The target was a colicin D immunity protein domain-containing protein from the Rhizobium/Agrobacterium group.

Target sequence: MKKIDDLIASVQSIHGRYAAGRMERETVREWVLGLGGYPSPFAEALAIAMDWFRGKHDLDAEDLKTRDLAVLKAIAEAAET

Starting nanobody (VHH), numbered sequentially along the chain: QVQLVESGGGLVQAGDSLRLSCAASGRTAEIWAMAWFRQAPGKEREFVAAIALYNGSTYYADSVRGRFTISKDNAKNTVNLRMNSLKSEDTAIYYCAAQKKIIGLGRITDGTPDYWGQGTQVTVSS

In silico complex, binder last:
Amino acid sequence: MKKIDDLIASVQSIHGRYAAGRMERETVREWVLGLGGYPSPFAEALAIAMDWFRGKHDLDAEDLKTRDLAVLKAIAEAAET
Amino acid sequence: QVQLVESGGGLVQAGDSLRLSCAASGRTAEIWAMAWFRQAPGKEREFVAAIALYNGSTYYADSVRGRFTISKDNAKNTVNLRMNSLKSEDTAIYYCAAQKKIIGLGRITDGTPDYWGQGTQVTVSS
């Protein structure tokens, strides 16, 4: 059984490191795409995040990063819906 | 803070086409869905079309399916509504709307968006 608290802590850590410029976008993408096995509402938030990171987005780097961070935050906050 | 400005409304004949645009400005990275609603005289505001910005999925009211197309402009924070085969019953004020929340895809369709434009009039004469 996968622990929700571990997911939230991991997402918050990755969000912080990515926001600070300490992690490359491709590393964030690979991490998100490797997730799975979580119940609702986290399953829904992860499906949205995976669609986002699989897609190609015509955005400059700063706008792309802003949206990447919003997607990560939504995973951590999924239970608050 | 997000501002939505509609344009492209006007008077047309039944059977004509019209394209509405909605330009978003301000903190637009907060927006994850955009939609069009309309309100005819004496009626409640009703959902027309929506687009989810994270994957491009589109949603339509039954009354406009096959006639209207919602799309986003990749280079601008703009969504468009192409309206084909217009009928007199399409006469209404058309409002652009936006949702901040990424999760809960269908909520924008139930009339609870976070931001609204001021509207643009579309009048279809017979």

All structures and binding outcomes here were predicted by computation, and none was measured.

With A29Q, W32F and I103L in the starting nanobody, affinity for the target was expected to decrease. Binder A29, in CDR1, had rested on target T66, and binder W32 on target W52, R67, A70 and V71. In CDR3, I103 had covered target E44, A45, A74 and A78. The variant could not be placed reliably on the target, and with three contact residues altered together, none could be singled out.

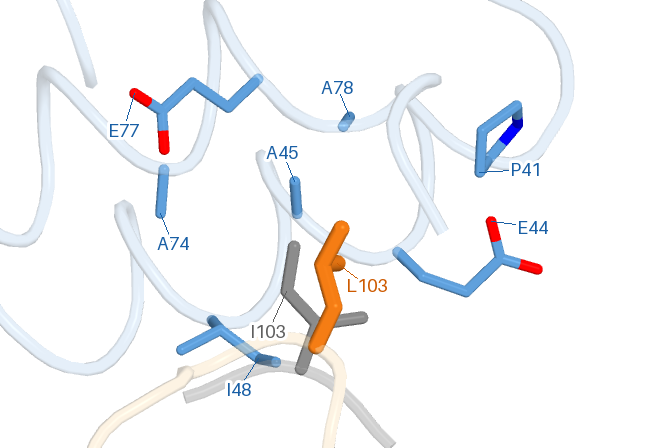
I103L near target E44, A45, A74 and A78, with the old side chain gray, the new one orange and target residues blue. Each close-up shows one of several predicted models, with close polar atoms joined by dashes; only those that persist from model to model count as bonds in the text.

When introduced into the starting nanobody, E30L and I102V improved predicted binding. Binder E30 had made no stable contact, whereas L30 grazed target T66. Binder V102, though a carbon smaller than isoleucine, kept target I48, A70 and V71 and added A74, suggesting that a compact branched side chain suited this nonpolar helical surface. Binder A29 also gained target D63 and binder Y54 gained target W52, while binder I103 lost target A78. Either change could have been responsible, and both were carried forward as the baseline.

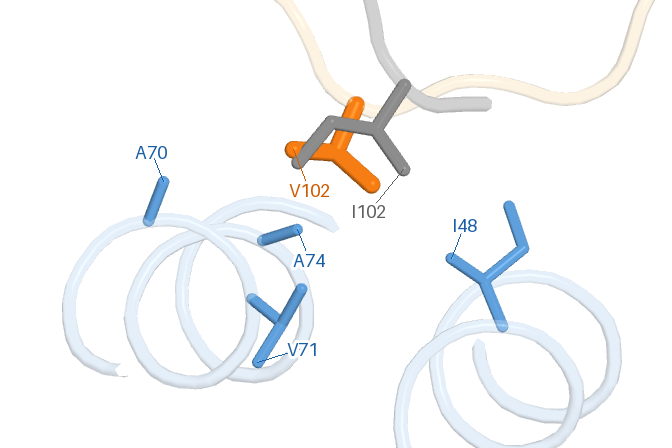
I102V beside target I48, A70, V71 and A74.

Versus that baseline, the variant with A29S and G104K was predicted to be a much weaker binder. Binder A29 had lain against target D63 and T66, and binder G104 had just reached target E44. Lysine might seem a natural partner for that glutamate, but no dependable binding mode emerged. Its bulk, or the added polarity of serine, may have been hard to accommodate.

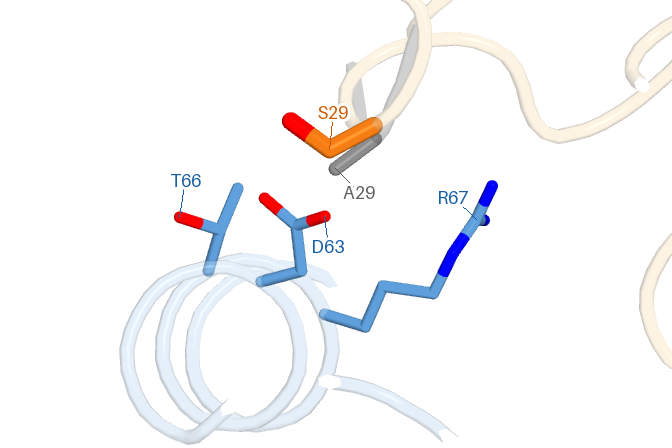
A29S near target D63, T66 and R67, with the variant overlaid on the baseline pose.

In the computational screen, I31E, V102Q and L105K together were predicted to weaken binding greatly. Binder I31 had hydrogen-bonded to target R67 through its backbone, while binder L105 had no lasting contact. Binder V102 had occupied the patch of target I48, A70, V71 and A74, where a polar amide would find few partners. That mismatch was plausible but unproven, since three hydrophobic residues were replaced at once and the resulting pose was uncertain.

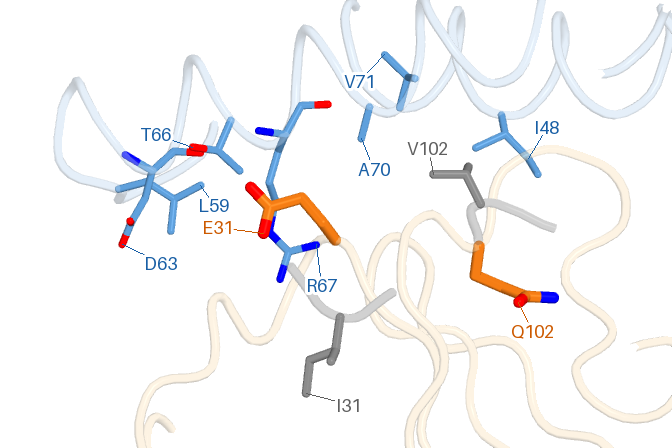
V102Q and I31E overlaid on the baseline pose, near target I48, R67, A70 and V71.

The W32N variant's computed affinity fell sharply. The binder's tryptophan had spanned target W52, R67, A70 and V71, and with asparagine there the model found no convincing complex. This change came alone, so the loss could be assigned to position 32. A small polar amide probably could not replace the broad packing surface of an indole ring.

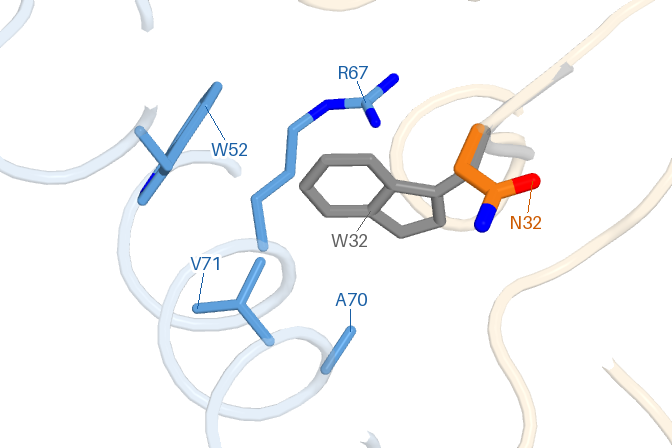
W32N overlaid on the baseline pose, with target W52, R67, A70 and V71.

With K100A, G104P and G106R in CDR3, affinity was expected to increase. Binder positions 100 and 106 had lacked stable contacts, but now A100 brushed target R67 and R106 formed a salt bridge with target E44. Binder P104 packed against target I48, where glycine had only skimmed target E44. Proline may have both added nonpolar surface and stiffened the loop, although no change was isolated.

The nanobody also shifted. Its L30 backbone gained a hydrogen bond to target R67, its W32 exchanged target W52 and A70 for I48, and its A29 left target T66. All three changes entered the baseline.

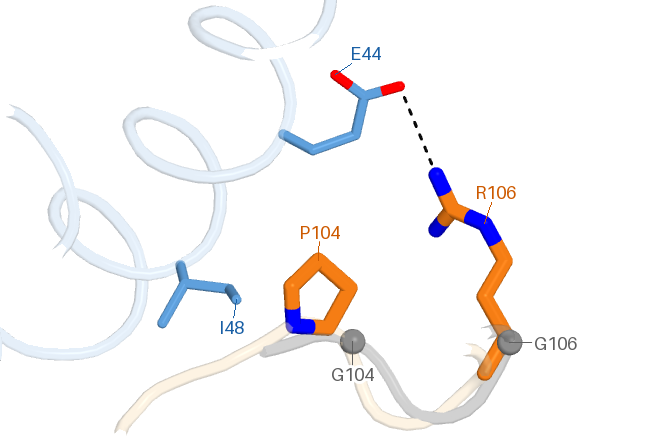
G104P and G106R with target E44 and I48.

When introduced into this baseline, I103V and R107S impaired predicted binding. Binder I103 by now only grazed target I48, and valine made similarly faint contact with target I48 and T81. Binder R107 had lightly touched target A78 and E80, whereas serine held no contact. Losing a long, positive side chain near a glutamate may have mattered, but such marginal contacts offered little explanation.

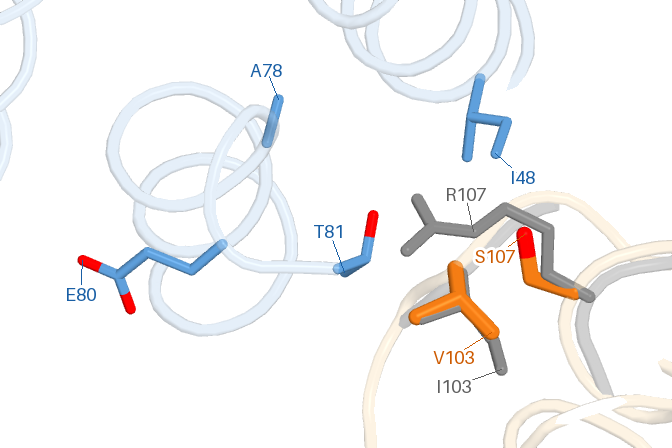
I103V and R107S with target I48, A78, E80 and T81.

Against the baseline, the variant carrying L30P, W32F and Y54G was modelled as a far weaker binder. Binder L30 had made a backbone hydrogen bond to target R67, and binder W32 had leaned on target I48 and R67. In CDR2, Y54 had hydrogen-bonded to target D51 and packed against target D51 and W52. No trustworthy pose remained. Shrinking one aromatic side chain, removing another and constraining the backbone with proline could each have contributed.

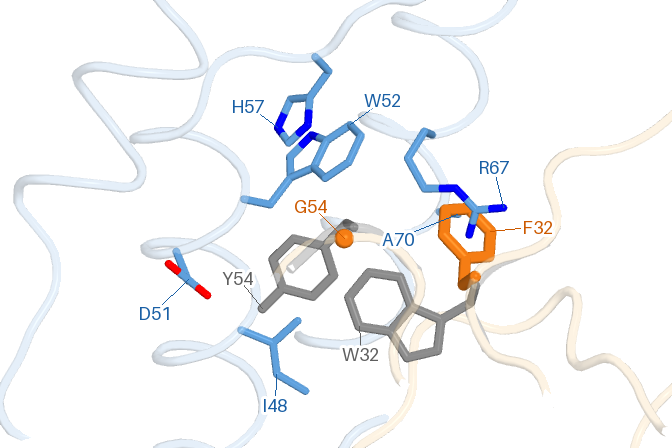
Y54G and W32F overlaid on the baseline pose, near target I48, D51, W52 and R67.

In the screen, L53W, A100L and R106G were predicted to leave binding about the same. Binder position 53 made no stable contact with either side chain. Binder L100 lost alanine's light touch on target R67, and binder G106 lost the salt bridge to target E44. Meanwhile, binder L30 replaced A29 against target D63. The salt bridge thus seemed dispensable, unless the other changes compensated for it. The baseline stayed as it was.

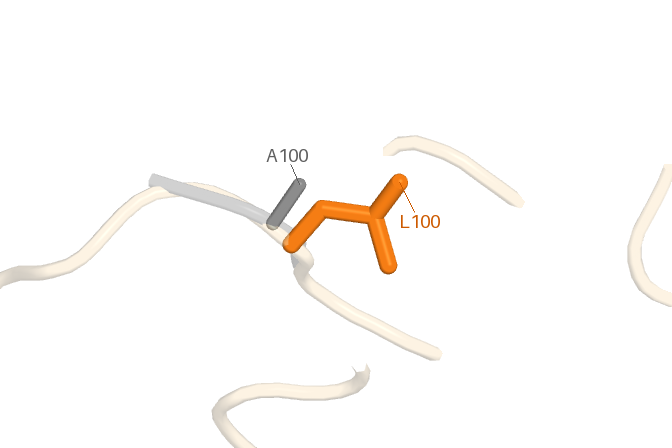
A100L, with no target residue near enough to be drawn.

The A52S variant's predicted affinity increased greatly. Neither alanine nor serine at this CDR2 position made a stable target contact, but the neighbours rearranged. The backbone hydrogen bond to target R67 passed from binder L30 to L53, and binder Y54 gave up its hydrogen bond and packing with target D51 to lie against target R67 and V71. The effect therefore appeared indirect, perhaps because the new hydroxyl favored a different loop conformation. A52S joined the baseline.

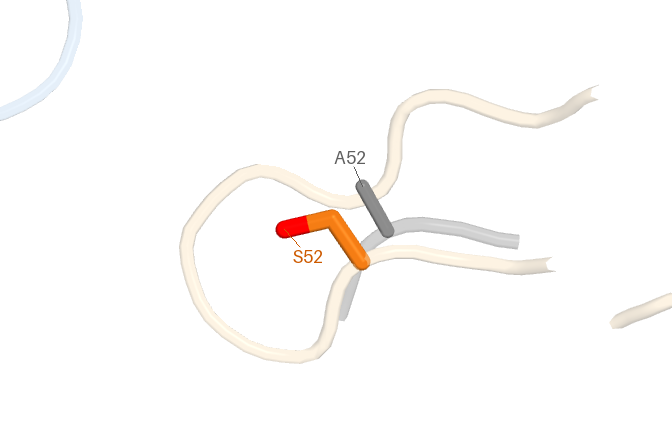
A52S, with no target residue close enough to appear.

With G56D added to this baseline, affinity was expected to drop steeply. Binder position 56 had no persistent target contact before or after, although binder V102 lost its packing against target V71. The contacts hardly explained so large an effect. Glycine allows backbone angles that most residues disfavor, so aspartate may have strained CDR2.

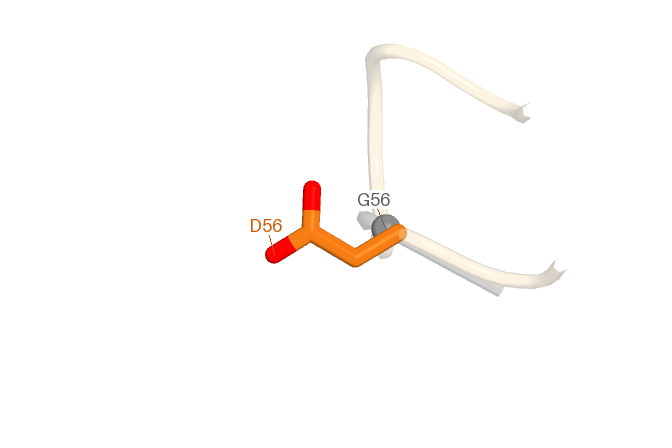
G56D, with no target residue within drawing range.

When introduced together, A33T, N55G and D110E severely impaired modelled binding. Binder N55 had hydrogen-bonded to target D51, and glycine lost that link. Binder position 33 remained without stable contact, while binder E110 just reached target T81. The binder's L53 bond to target R67 and its Y54 packing on target R67 and V71 also disappeared. Instead, the backbone of binder I31 bonded to target R67, and binder W32 met target W52 and V71. Disruption of CDR2 was a likely cause, though N55G was not tested alone.

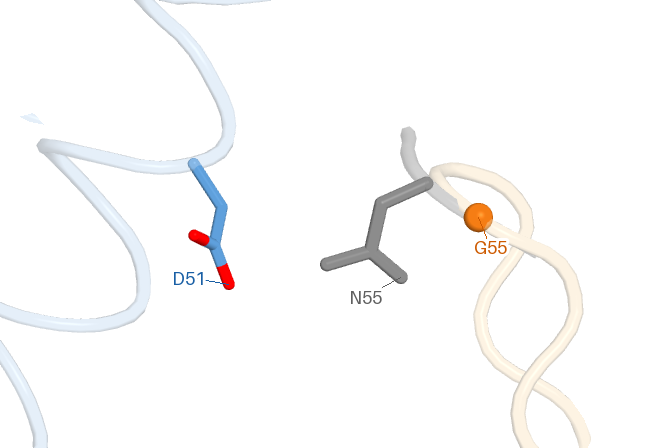
N55G beside target D51.

Compared with the baseline, the variant with W32G, L53F and I103F was predicted to bind far more weakly. Binder W32 had packed against target I48, which binder I103 also grazed, and the backbone of binder L53 had bonded to target R67. The variant had no well-defined placement. Removing the indole echoed W32N, but either new phenyl ring might also have crowded the interface.

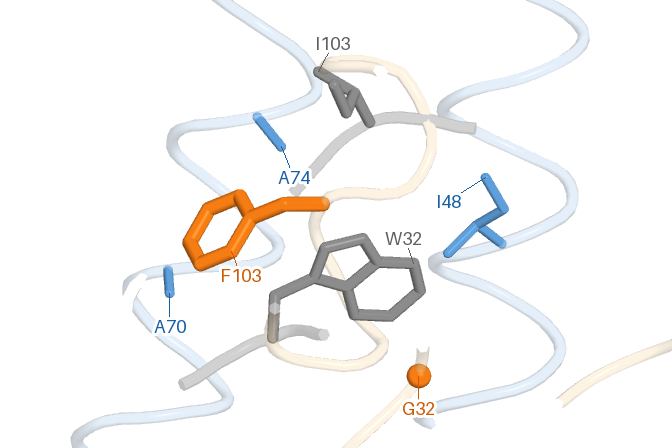
I103F and W32G with target I48, A70 and A74.

In the screen, L53R alone was predicted to weaken binding greatly. Leucine's backbone hydrogen bond to target R67 vanished, and arginine found no stable partner. Binder Y54, V102 and P104 lost target V71, I48 and E44 respectively, although binder W32 gained target W52 and V71. A positive charge near target R67 may have been unfavorable. Even a contact made by the backbone could evidently depend on the side chain attached to it.

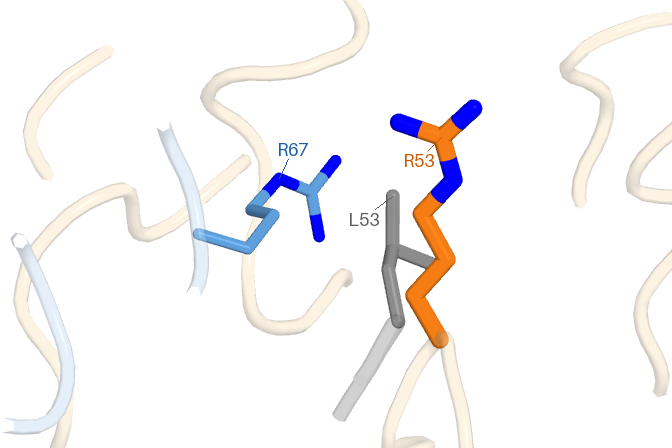
L53R beside target R67.

For the variant with A29S, K101Y and R107N, computed affinity decreased sharply. Binder A29 had fitted against target D63 and T66 while its backbone bonded to target R67. Binder K101 had skimmed target E77 and E80, and binder R107 had both packed against and hydrogen-bonded to target T81. No reliable complex was found. A29S had now appeared in two heavy predicted losses, but never alone, and removing two positive charges near target glutamates was also a credible cause.

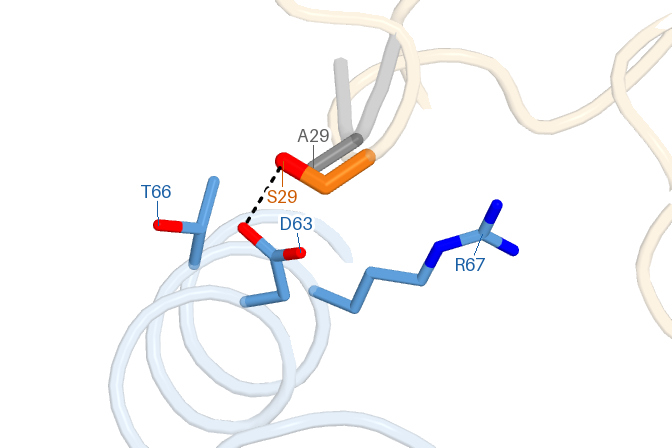
A29S with target D63, T66 and R67.

With A29R, Y54R and D110G, affinity was expected to fall a long way. Binder D110 had no stable contact, but binder A29 had engaged target D63, T66 and R67, and binder Y54 had lain across target W52, R67 and V71. The variant's pose was unresolved. Two new arginines around target R67 could have brought repulsion, in addition to crowding a small site and removing an aromatic ring.

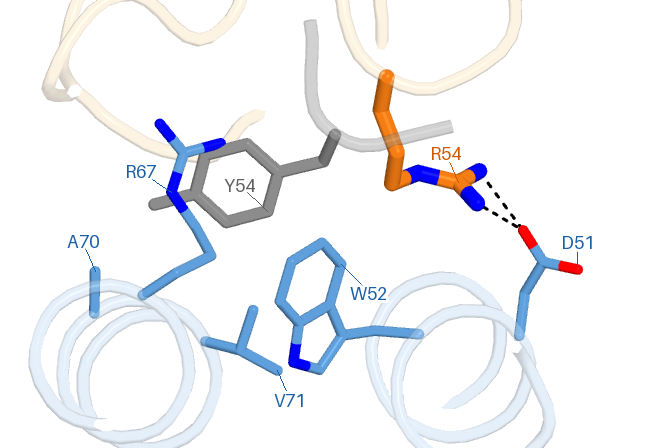
Y54R near target D51, W52, R67 and V71.

When introduced by itself, L53W impaired predicted binding. The pose shifted, binder position 53 lost its backbone bond to target R67, binder Y54 left target R67 and V71, and binder V102 left target I48. Binder W32 picked up target W52 and V71, and the backbone of binder A100 bonded to target R67, apparently without making up the difference. L53W had earlier been part of a neutral combination, when position 53 made no stable contact. Its cost here may have reflected the new role of CDR2 after A52S.

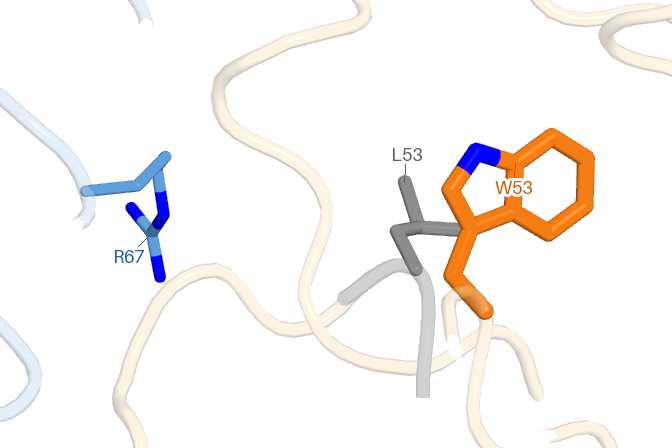
L53W beside target R67.

Versus the baseline, the I103L variant was predicted to be a much weaker binder. The binder's isoleucine had only brushed target I48, whereas leucine settled against target T81, and binder V102 lost target V71. The two side chains are isomers, so shape was the likely issue. Isoleucine's particular length and branching may have helped to position the CDR3 tip, consistent with the predicted losses in every variant that replaced it.

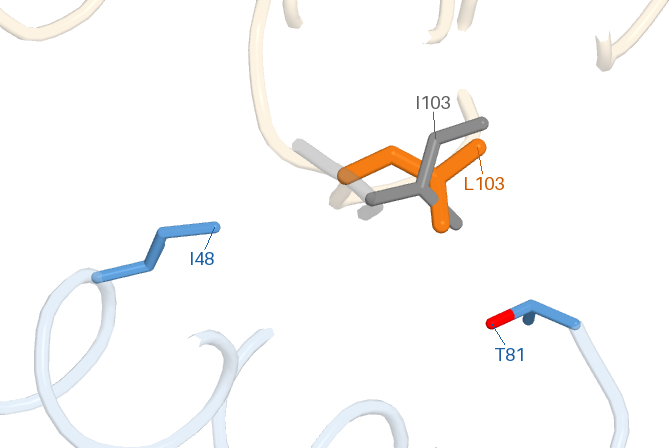
I103L with target I48 and T81.

The best design overall was the baseline established by A52S, which carried E30L, A52S, K100A, I102V, G104P and G106R. It was predicted to bind far better than the starting nanobody, with a confidently modelled interface.

Final sequence: QVQLVESGGGLVQAGDSLRLSCAASGRTALIWAMAWFRQAPGKEREFVAAISLYNGSTYYADSVRGRFTISKDNAKNTVNLRMNSLKSEDTAIYYCAAQAKVIPLRRITDGTPDYWGQGTQVTVSS

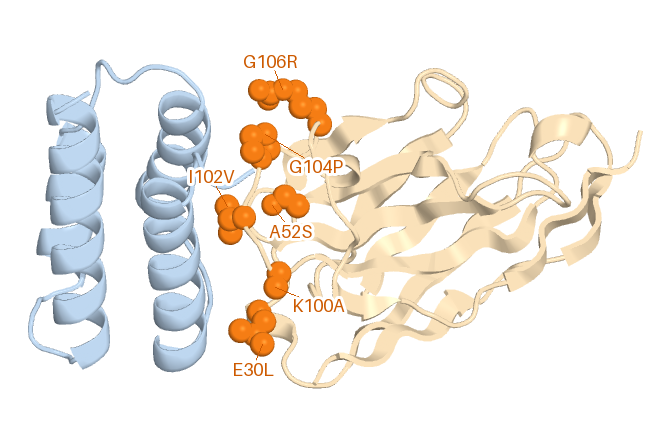
The final complex, with the target pale blue, the binder pale orange and side chains that differ from the start as orange spheres.

The predictions favored a binder that covered the target's nonpolar patch of I48, A70, V71 and A74 and offered backbone hydrogen bonds to target R67. On the binder, compact V102 covered the patch, with P104 and the large aromatic W32 also meeting target I48. Small A29 and aliphatic L53 supplied the backbone bonds, and aromatic Y54 spanned target W52, R67 and V71. Around this core, binder N55 hydrogen-bonded to target D51 and binder R107 to target T81, while binder R106 made a possibly optional salt bridge with target E44.

The predictions also favored S52, G56 and I103 in the binder, despite their having little or no direct contact. Single changes argued against asparagine at 32, arginine or tryptophan at 53, aspartate at 56 and leucine at 103. Combined changes argued, less firmly, against larger or polar residues at 29, a polar residue at 102, and losing the ring at 54 or the amide at 55.